Scientist: The target is a helix-turn-helix transcriptional regulator from Roseivirga: MPHDFSFVLFRHVAEKKWHRDNVDDKRLKAFGKHLAEIRKSKGMTQEDLAFKSELSFTQIARIETGVINTTLNTIFIICDALEISPAILFNGFES

The starting binder is an antibody Fv, numbered sequentially along each chain: VH: EVQLVQSGAEVKKPGESLKISCRGSGYTFTSYAIGWVRQMPGKGLEWMGIIFLRLDATRYSPSFQGQVTISADKSINTAYLQWSSLKASDTAMYYCARFDKVYDYDARALKYWGQGTLVTVSS VL: DIQMTQSPSSLSASVGDRVTITCRASQSVGDDLNWYQQKPGKTPKLLIYAASRLHSGVPSRFSGSGSGTDFTLTISSLQPEDFATYYCQQTYSLSNYSFGQGTKVEIK

Co-folded model of the target and the binder:
């Protein structure tokens, strides 16, 4: 059935587009830059933060460059490793 | 050029202690972690653990926790792998490797390897 | 702790053959997956990092693909110098940057 094949392709394409359209690259990059500034202000390398948070080096690097959309739980883990309130992490980077 | 030079081959008996070395040159030694990899005769590569030199902190794989000690002397750019009491099953090739950020910001790999130290433990 | 399982453990192939080696992680490692080549009596050599990125100086006949749990190393046209043992390694879990058990590629 040609329309059965088309339905499967349409569903696949729609799912890809929906997930892609939810990414705000500008905010992710600004957040990542702010995170990097806070980390550096505490005298920590990315390696130090990965060690303390037990996140992968790749996760830390990609969050700081804004190339991934990380989870809220990952942000809480990072805040714990930096010994800051989440409020500190979101404060000021939109100025 | 970046080099990791390991100490020479060792022939030991069970129960003896041993400390093998890995000297880094051609780079800022404390800027990179050093990992240790075991290869038993005819077997594959096994991750043993890593030392983060800036933090002076270590992480061991579960199979090697409590079996070996990873340490360093930063004043002579040298990392160490140490046994307090060798077993015949410790017979293997031991590599150190520098844990690098590959030029691409999103990857880590063992780019530079020492030449290996063969440890033979037999009665 | 993340186990890495390679398949096959060994294979025989002729020069010019296309060779495919797989690596499966017991849980997702994202693309934190490296491939190494080791020739007898030699130190391991980095081939592929970040699952699919070719390390400098590595011939373009080598390629890597996959993400999450399933990864593939492909040699598009096997050369005499490619007879070696190949290892995958995950660098996702700091507690154990585990290797696969290796895949030996031999002359048929």
């Amino acid at each position: 059935m040609p329309h059965d094949f088309s339905f499967v392709l349409f569903r696949h394409v729609a799912e890809k587009k929906w997930h892609r359209d939810n990414v705000d690259d500008k905010r992710l990059k600004a957040f990542g830059k702010h995170l990097a500034e806070i980390r550096k202000s505490k005298g920590m390398t990315q390696e130090d933060l990965a060690f303390k948070s037990e996140l992968s080096f790749t996760q830390i690097a990609r969050i700081e460059t804004g190339v991934i959309n990380t989870t809220l739980n990952t942000i809480f883990i990072i805040c714990d490793a930096l010994e800051i309130s989440p409020a500190i992490l979101f404060n000021g980077f939109e100025s | 050029e970046v080099q990791l030079v390991q100490s020479g081959a060792e022939v030991k008996k069970p129960g003896e202690s041993l400390k093998i070395s890995c000297r880094g040159s051609g780079y800022t030694f404390t800027s990179y972690a050093i990992g240790w990899v075991r290869q038993m005769p005819g077997k594959g590569l096994e991750w043993m653990g890593i030392i983060f030199l800036r933090l002076d902190a270590t992480r061991y794989s579960p199979s090697f926790q409590g079996q070996v000690t990873i340490s360093a002397d930063k004043s002579i750019n040298t990392a160490y792998l140490q046994w307090s009491s060798l077993k015949a099953s410790d017979t293997a090739m031991y590599y150190c490797a520098r844990f690098d950020k590959v030029y691409d910001y999103d990857a880590r790999a063992l780019k530079y390897w020492g030449q290996g130290t063969l440890v033979t433990v037999s009665s | 702790d993340i186990q890495m399982t390679q398949s096959p453990s060994s294979l025989s192939a002729s020069v010019g053959d296309r060779v495919t080696i797989t690596c499966r992680a017991s849980q997702s490692v994202g693309d934190d997956l490296n491939w190494y080549q080791q020739k007898p009596g030699k130190t391991p050599k980095l081939l592929i990092y970040a699952a699919s990125r070719l390390h400098s100086g590595v011939p373009s006949r080598f390629s890597g693909s996959g993400s999450g749990t399933d990864f593939t190393l492909t040699i598009s046209s096997l050369q005499p110098e490619d007879f070696a043992t190949y290892y995958c390694q995950q660098t996702y879990s700091l507690s154990n940057y585990s290797f696969g058990q290796g895949t030996k590629v031999e002359i048929k």

How does it sit?

Colleague: The structures and binding changes here are all predictions, not measurements. It covers a largely helical patch around target F51 and F57. Heavy F52 lies against both rings. Heavy L55, A57 and R59 and light L94 gather around F51, while heavy F99 and R108 meet F57.

Salt bridges join heavy R54 to target D48, heavy R59 to E54, heavy R108 to E47 and light D31 to R62. Light D32 hydrogen-bonds to target S56 and T58.

Scientist: The first trial is heavy K101→Y, in CDR-H3, where the lysine only grazes target Q46. What happens?

Colleague: It ranks worse than the starting design. The tyrosine cannot be placed reliably, so the cause is unclear, though a rigid ring may fit less easily than a flexible chain.

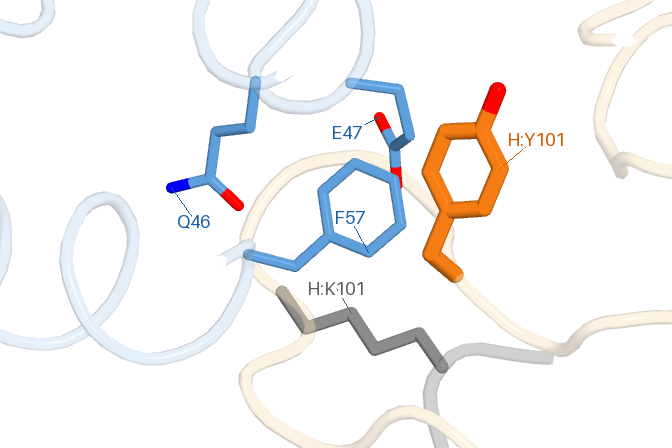
Heavy K101→Y, laid onto the earlier pose near target Q46, E47 and F57, with the old side chain gray, the new one orange and target residues blue. In every panel, a dashed line is a polar contact in that particular model; the text counts only contacts that most of the models share.

Scientist: Light D31, in CDR-L1, forms the salt bridge with target R62. What about light D31→Y?

Colleague: Predicted affinity falls. The new arrangement is uncertain, but tyrosine has no negative charge to offer the arginine, which is a plausible cost.

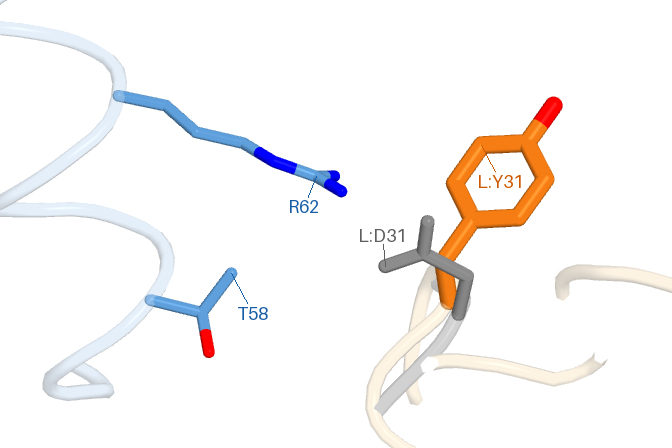
Light D31→Y beside target T58 and R62.

Scientist: Light Y97, in CDR-L3, just brushes target F57. How does light Y97→R do?

Colleague: It is predicted to weaken binding. There is no dependable picture of its contacts, although a charged group may be a poor neighbour for that nonpolar ring.

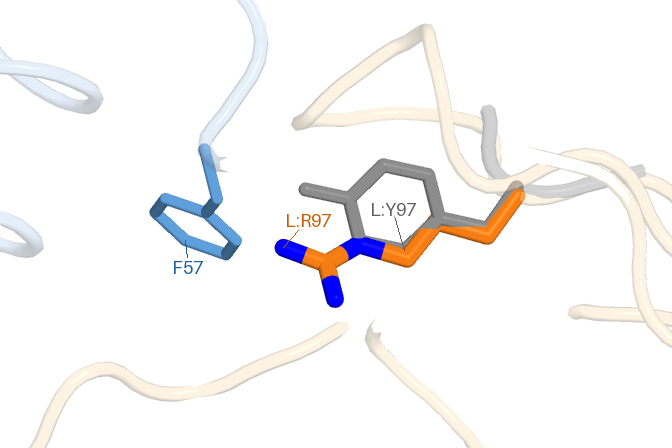
Light Y97→R, laid onto the earlier pose near target F57.

Scientist: Suppose light D31→W and light Y97→L come together, replacing the partner of target R62 and the ring near target F57.

Colleague: The pair ranks worse. Neither new residue has a trustworthy placement. Losing the salt bridge could contribute, but the two effects cannot be separated.

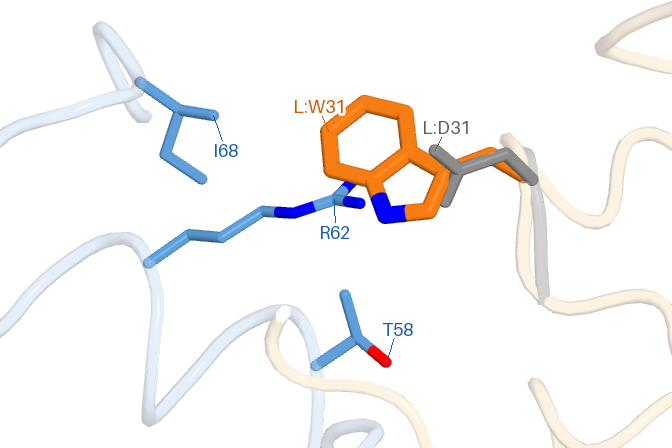
Light D31→W, laid onto the earlier pose near target T58, R62 and I68.

Scientist: And light D31→S, putting a small polar residue in place of the acid that pairs with target R62?

Colleague: That is predicted to impair binding, again with an uncertain structure. Since small serine and large tyrosine both fare poorly, missing charge seems a better explanation than crowding.

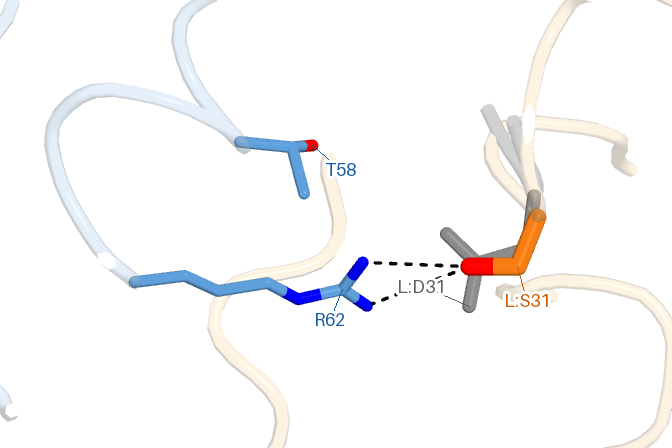
Light D31→S beside target T58 and R62.

Scientist: Heavy R108, in CDR-H3, bridges to target E47 and rests against F57. What does heavy R108→Y do?

Colleague: Predicted affinity rises, and this becomes the incumbent. Tyrosine hydrogen-bonds to target E47 and lies against both F57 and T58. Its ring probably fits that surface well enough to outweigh the lost salt bridge, while still offering a polar group.

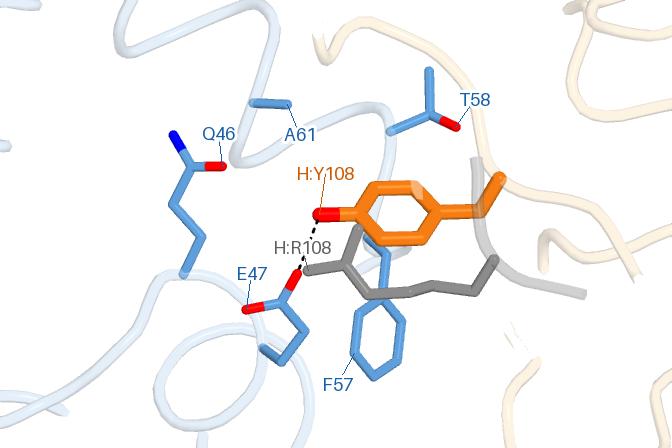
Heavy R108→Y among target Q46, E47, F57, T58 and A61.

Scientist: On that background, what about light D31→Q? The aspartate still pairs with target R62.

Colleague: It ranks worse than the incumbent. Glutamine only skims R62. Light D32 takes over the salt bridge but loses its hydrogen bond to target S56, and heavy R59 loses its bridge to target E54. Removing this charge appears to unsettle contacts well beyond its own position.

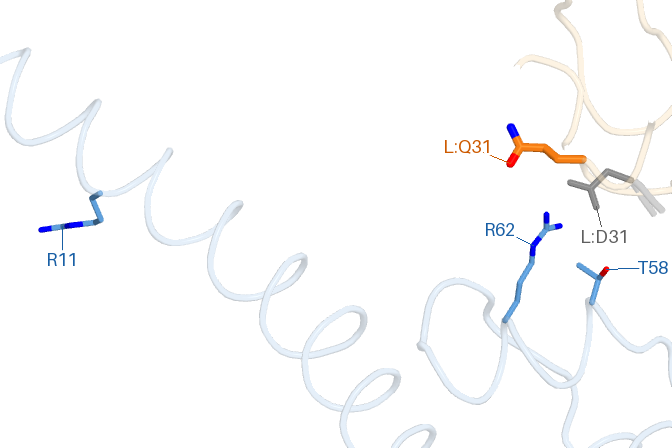
Light D31→Q with target R11, T58 and R62.

Scientist: In the incumbent, heavy D106 of CDR-H3 lies against target R62 and hydrogen-bonds to it through its own backbone. How does heavy D106→N fare?

Colleague: Binding is predicted to weaken. Asparagine contacts target A61 and hydrogen-bonds to T65 instead. The two side chains are nearly the same shape, so the negative charge near R62 probably matters.

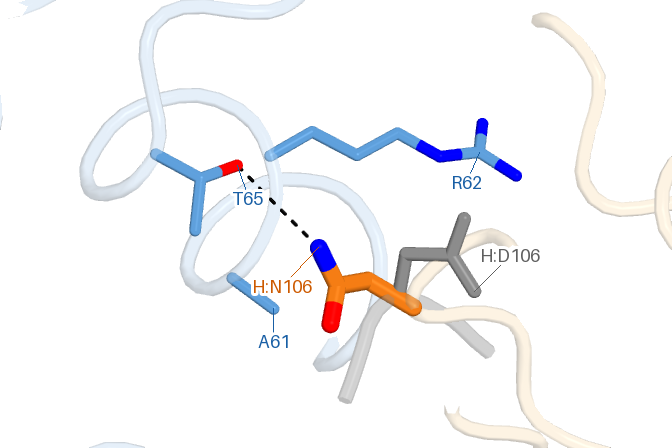
Heavy D106→N with target A61, R62 and T65.

Scientist: Light Y97→F removes the hydroxyl from the ring that grazes target F57. Does that register?

Colleague: Predicted affinity is essentially unchanged, so the tyrosine stays. Phenylalanine makes no consistent target contact, and light D32 no longer rests against target T58. The hydroxyl seems dispensable, and the earlier arginine result may reflect a preference for an uncharged ring.

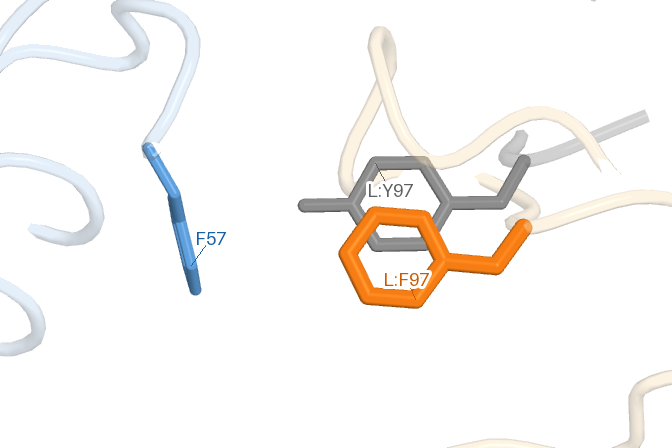
Light Y97→F near target F57.

Scientist: Light D32, in CDR-L1, hydrogen-bonds to target S56 and T58 and sits against T58. What if light D32→E lengthens it?

Colleague: It ranks about level, and the incumbent stands. Glutamate keeps those contacts, while the binder settles differently and heavy R54 loses touch with target T45. Either acid seems able to serve these hydroxyls.

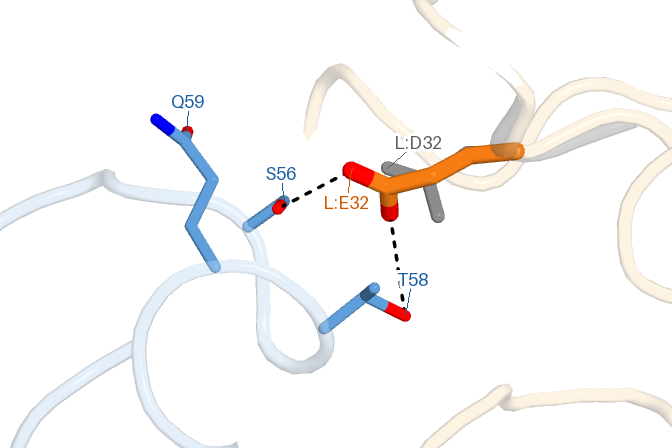
Light D32→E with target S56, T58 and Q59, the old binder laid onto the new pose.

Scientist: The next trial combines heavy Y105→F in CDR-H3 with light G30→L in CDR-L1. Neither old residue holds a consistent target contact in the incumbent.

Colleague: Predicted binding hardly changes, so neither is kept. The binder repositions, the backbone of heavy F105 hydrogen-bonds to target R62, and light L30 meets target Q59. New contacts do not necessarily add up to a gain.

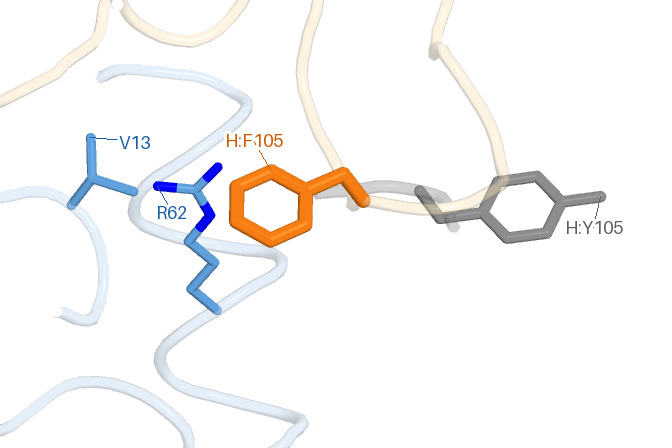
Heavy Y105→F with target V13 and R62, the old binder laid onto the new pose.

Scientist: What about heavy K101→T with light D31→W? The lysine brushes target Q46 and A61, and the aspartate bridges to target R62.

Colleague: Together they are predicted to impair binding. In an altered pose, threonine contacts target F57 and tryptophan scarcely reaches R62. The backbone of heavy A33 gains a hydrogen bond to target E47, but heavy F52 leaves F57. The lost salt bridge fits the other light D31 results, though neither substitution is isolated here.

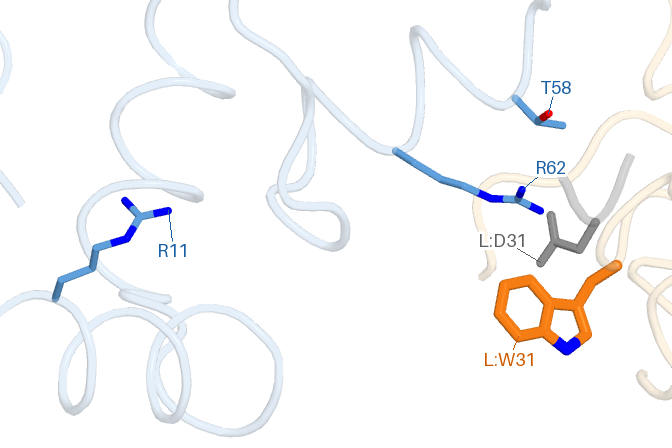
Light D31→W with target R11, T58 and R62.

Scientist: Heavy Y108 hydrogen-bonds to target E47 and lies against F57 and T58. How does heavy Y108→I compare?

Colleague: Predicted affinity falls sharply. No reliable placement emerges, but isoleucine has neither a flat ring nor a polar tip. Being hydrophobic is apparently not enough here.

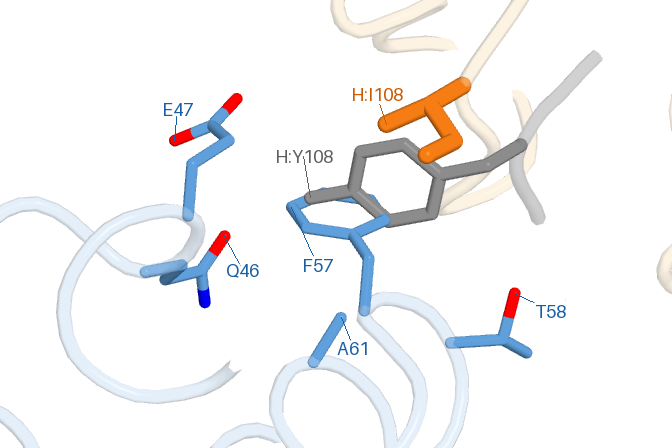
Heavy Y108→I among target Q46, E47, F57, T58 and A61.

Scientist: And heavy Y108→H, with a smaller ring facing the same target E47, F57 and T58?

Colleague: It ranks worse. The binder moves, and histidine keeps only the F57 contact. Tyrosine's advantage probably comes from combining a broad ring with a polar group that reaches far enough.

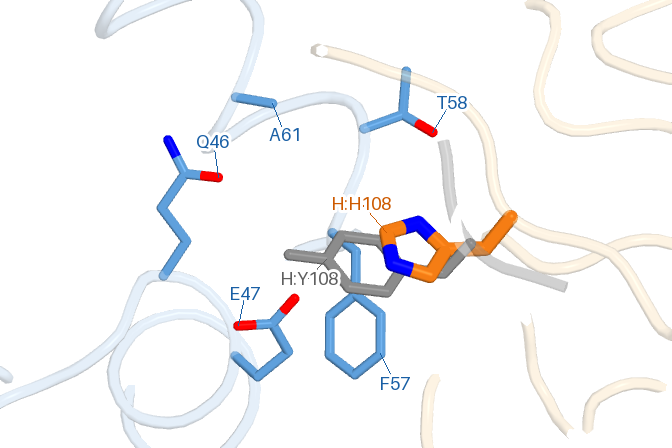
Heavy Y108→H among target Q46, E47, F57, T58 and A61.

Scientist: Light T91, in CDR-L3, makes only a glancing contact with target S56. What comes of light T91→L?

Colleague: It is predicted to strengthen binding and joins heavy Y108 in the incumbent. Leucine itself still hardly reaches S56. The gains lie elsewhere: the backbone of heavy A33 hydrogen-bonds to target E47, heavy R54 bonds to the backbone of target G43, and heavy L55 meets target K52. Leucine may alter how the loops sit together, but its own contacts do not explain the result.

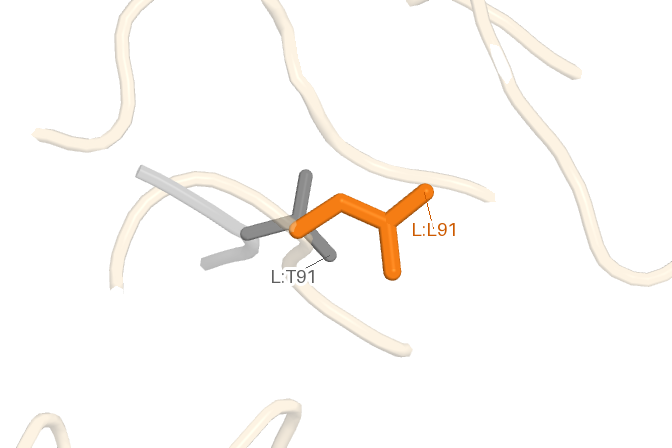
Light T91→L, with no target residue close enough to be drawn.

Scientist: Now take heavy R54→N with light D32→E. The arginine, in CDR-H2, bonds to the backbone of target G43 and touches T45. The aspartate bonds to and rests against target T58.

Colleague: The pair ranks better, and both enter the incumbent. Asparagine keeps the G43 bond and adds one to target D48. Glutamate hydrogen-bonds to target S56 while staying against T58. Heavy K101 gains a bond to target Q46, whereas light L94 leaves target E54 and light Y97 leaves F57.

A compact amide may suit the space between G43 and D48. Light D32→E alone made little difference, but that was on an earlier background, so neither substitution can take sole credit.

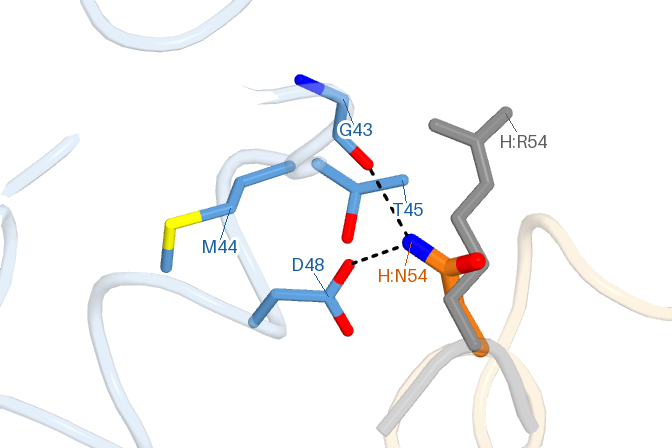
Heavy R54→N with target G43, M44, T45 and D48.

Scientist: Heavy S31, in CDR-H1, lightly touches target T45 and E47. What does heavy S31→N give?

Colleague: Predicted affinity stays about the same, and serine is retained. Asparagine makes the same marginal contacts, so its amide seems to find nothing useful.

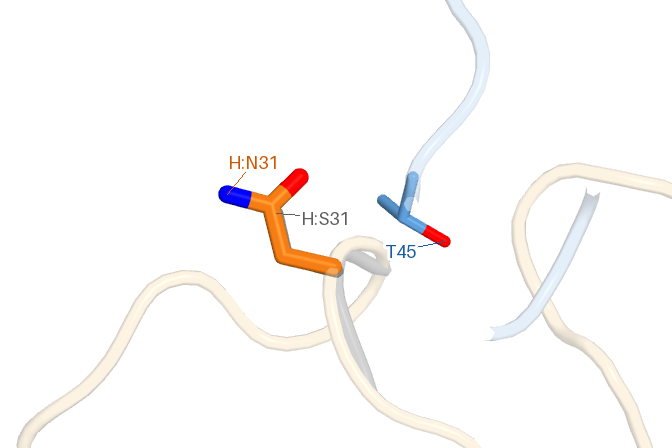
Heavy S31→N near target T45.

Scientist: And heavy S31→D, placing a charge where serine skims target T45 and E47?

Colleague: That also ranks about level and is not kept. Aspartate remains at the fringe, perhaps too exposed to solvent for the nearby E47 to repel it much.

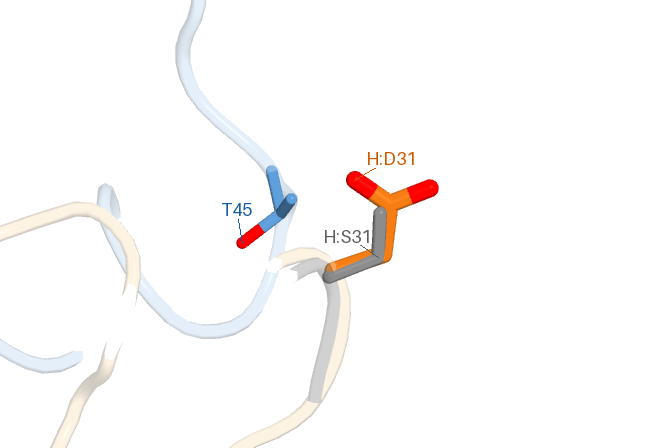
Heavy S31→D near target T45.

Scientist: Which design is best overall?

Colleague: The one carrying heavy R54→N and R108→Y with light D32→E and T91→L. It ranks far better than the start, and its interface is predicted with confidence.

Its sequence is: VH: EVQLVQSGAEVKKPGESLKISCRGSGYTFTSYAIGWVRQMPGKGLEWMGIIFLNLDATRYSPSFQGQVTISADKSINTAYLQWSSLKASDTAMYYCARFDKVYDYDAYALKYWGQGTLVTVSS VL: DIQMTQSPSSLSASVGDRVTITCRASQSVGDELNWYQQKPGKTPKLLIYAASRLHSGVPSRFSGSGSGTDFTLTISSLQPEDFATYYCQQLYSLSNYSFGQGTKVEIK

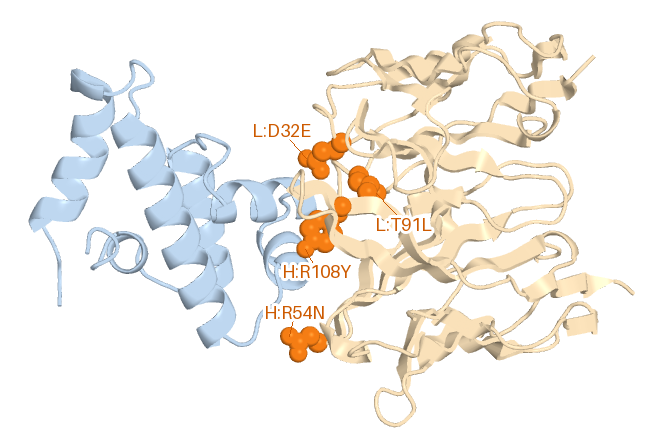
The whole final complex, with the target pale blue, the binder pale orange and side chains that differ from the start as orange spheres.

Scientist: So what does this target want from a binder?

Colleague: The predictions favor aromatic and nonpolar cover for target F51 and F57. Heavy F52 spans both, heavy L55 and A57 and light L94 surround F51, and heavy F99 meets F57, though none of these was varied. Tyrosine is the best residue tried at heavy 108. In the final model it lies against target E47 and F57, hydrogen-bonds to Q46, and bonds to T58 through its backbone.

Around that core, they favor acids at light 31 and heavy 106 near target R62, and either acid at light 32 by target S56 and T58. Heavy N54 bonds to target G43 and D48, heavy R59 pairs with E54, and heavy K101 reaches Q46. Leucine is favored at light 91, apparently indirectly, while heavy 31 tolerates the small polar residues tried.

They argue against removing the negative charges near target R62, putting isoleucine or histidine at heavy 108, and introducing tyrosine at heavy 101 or arginine at light 97.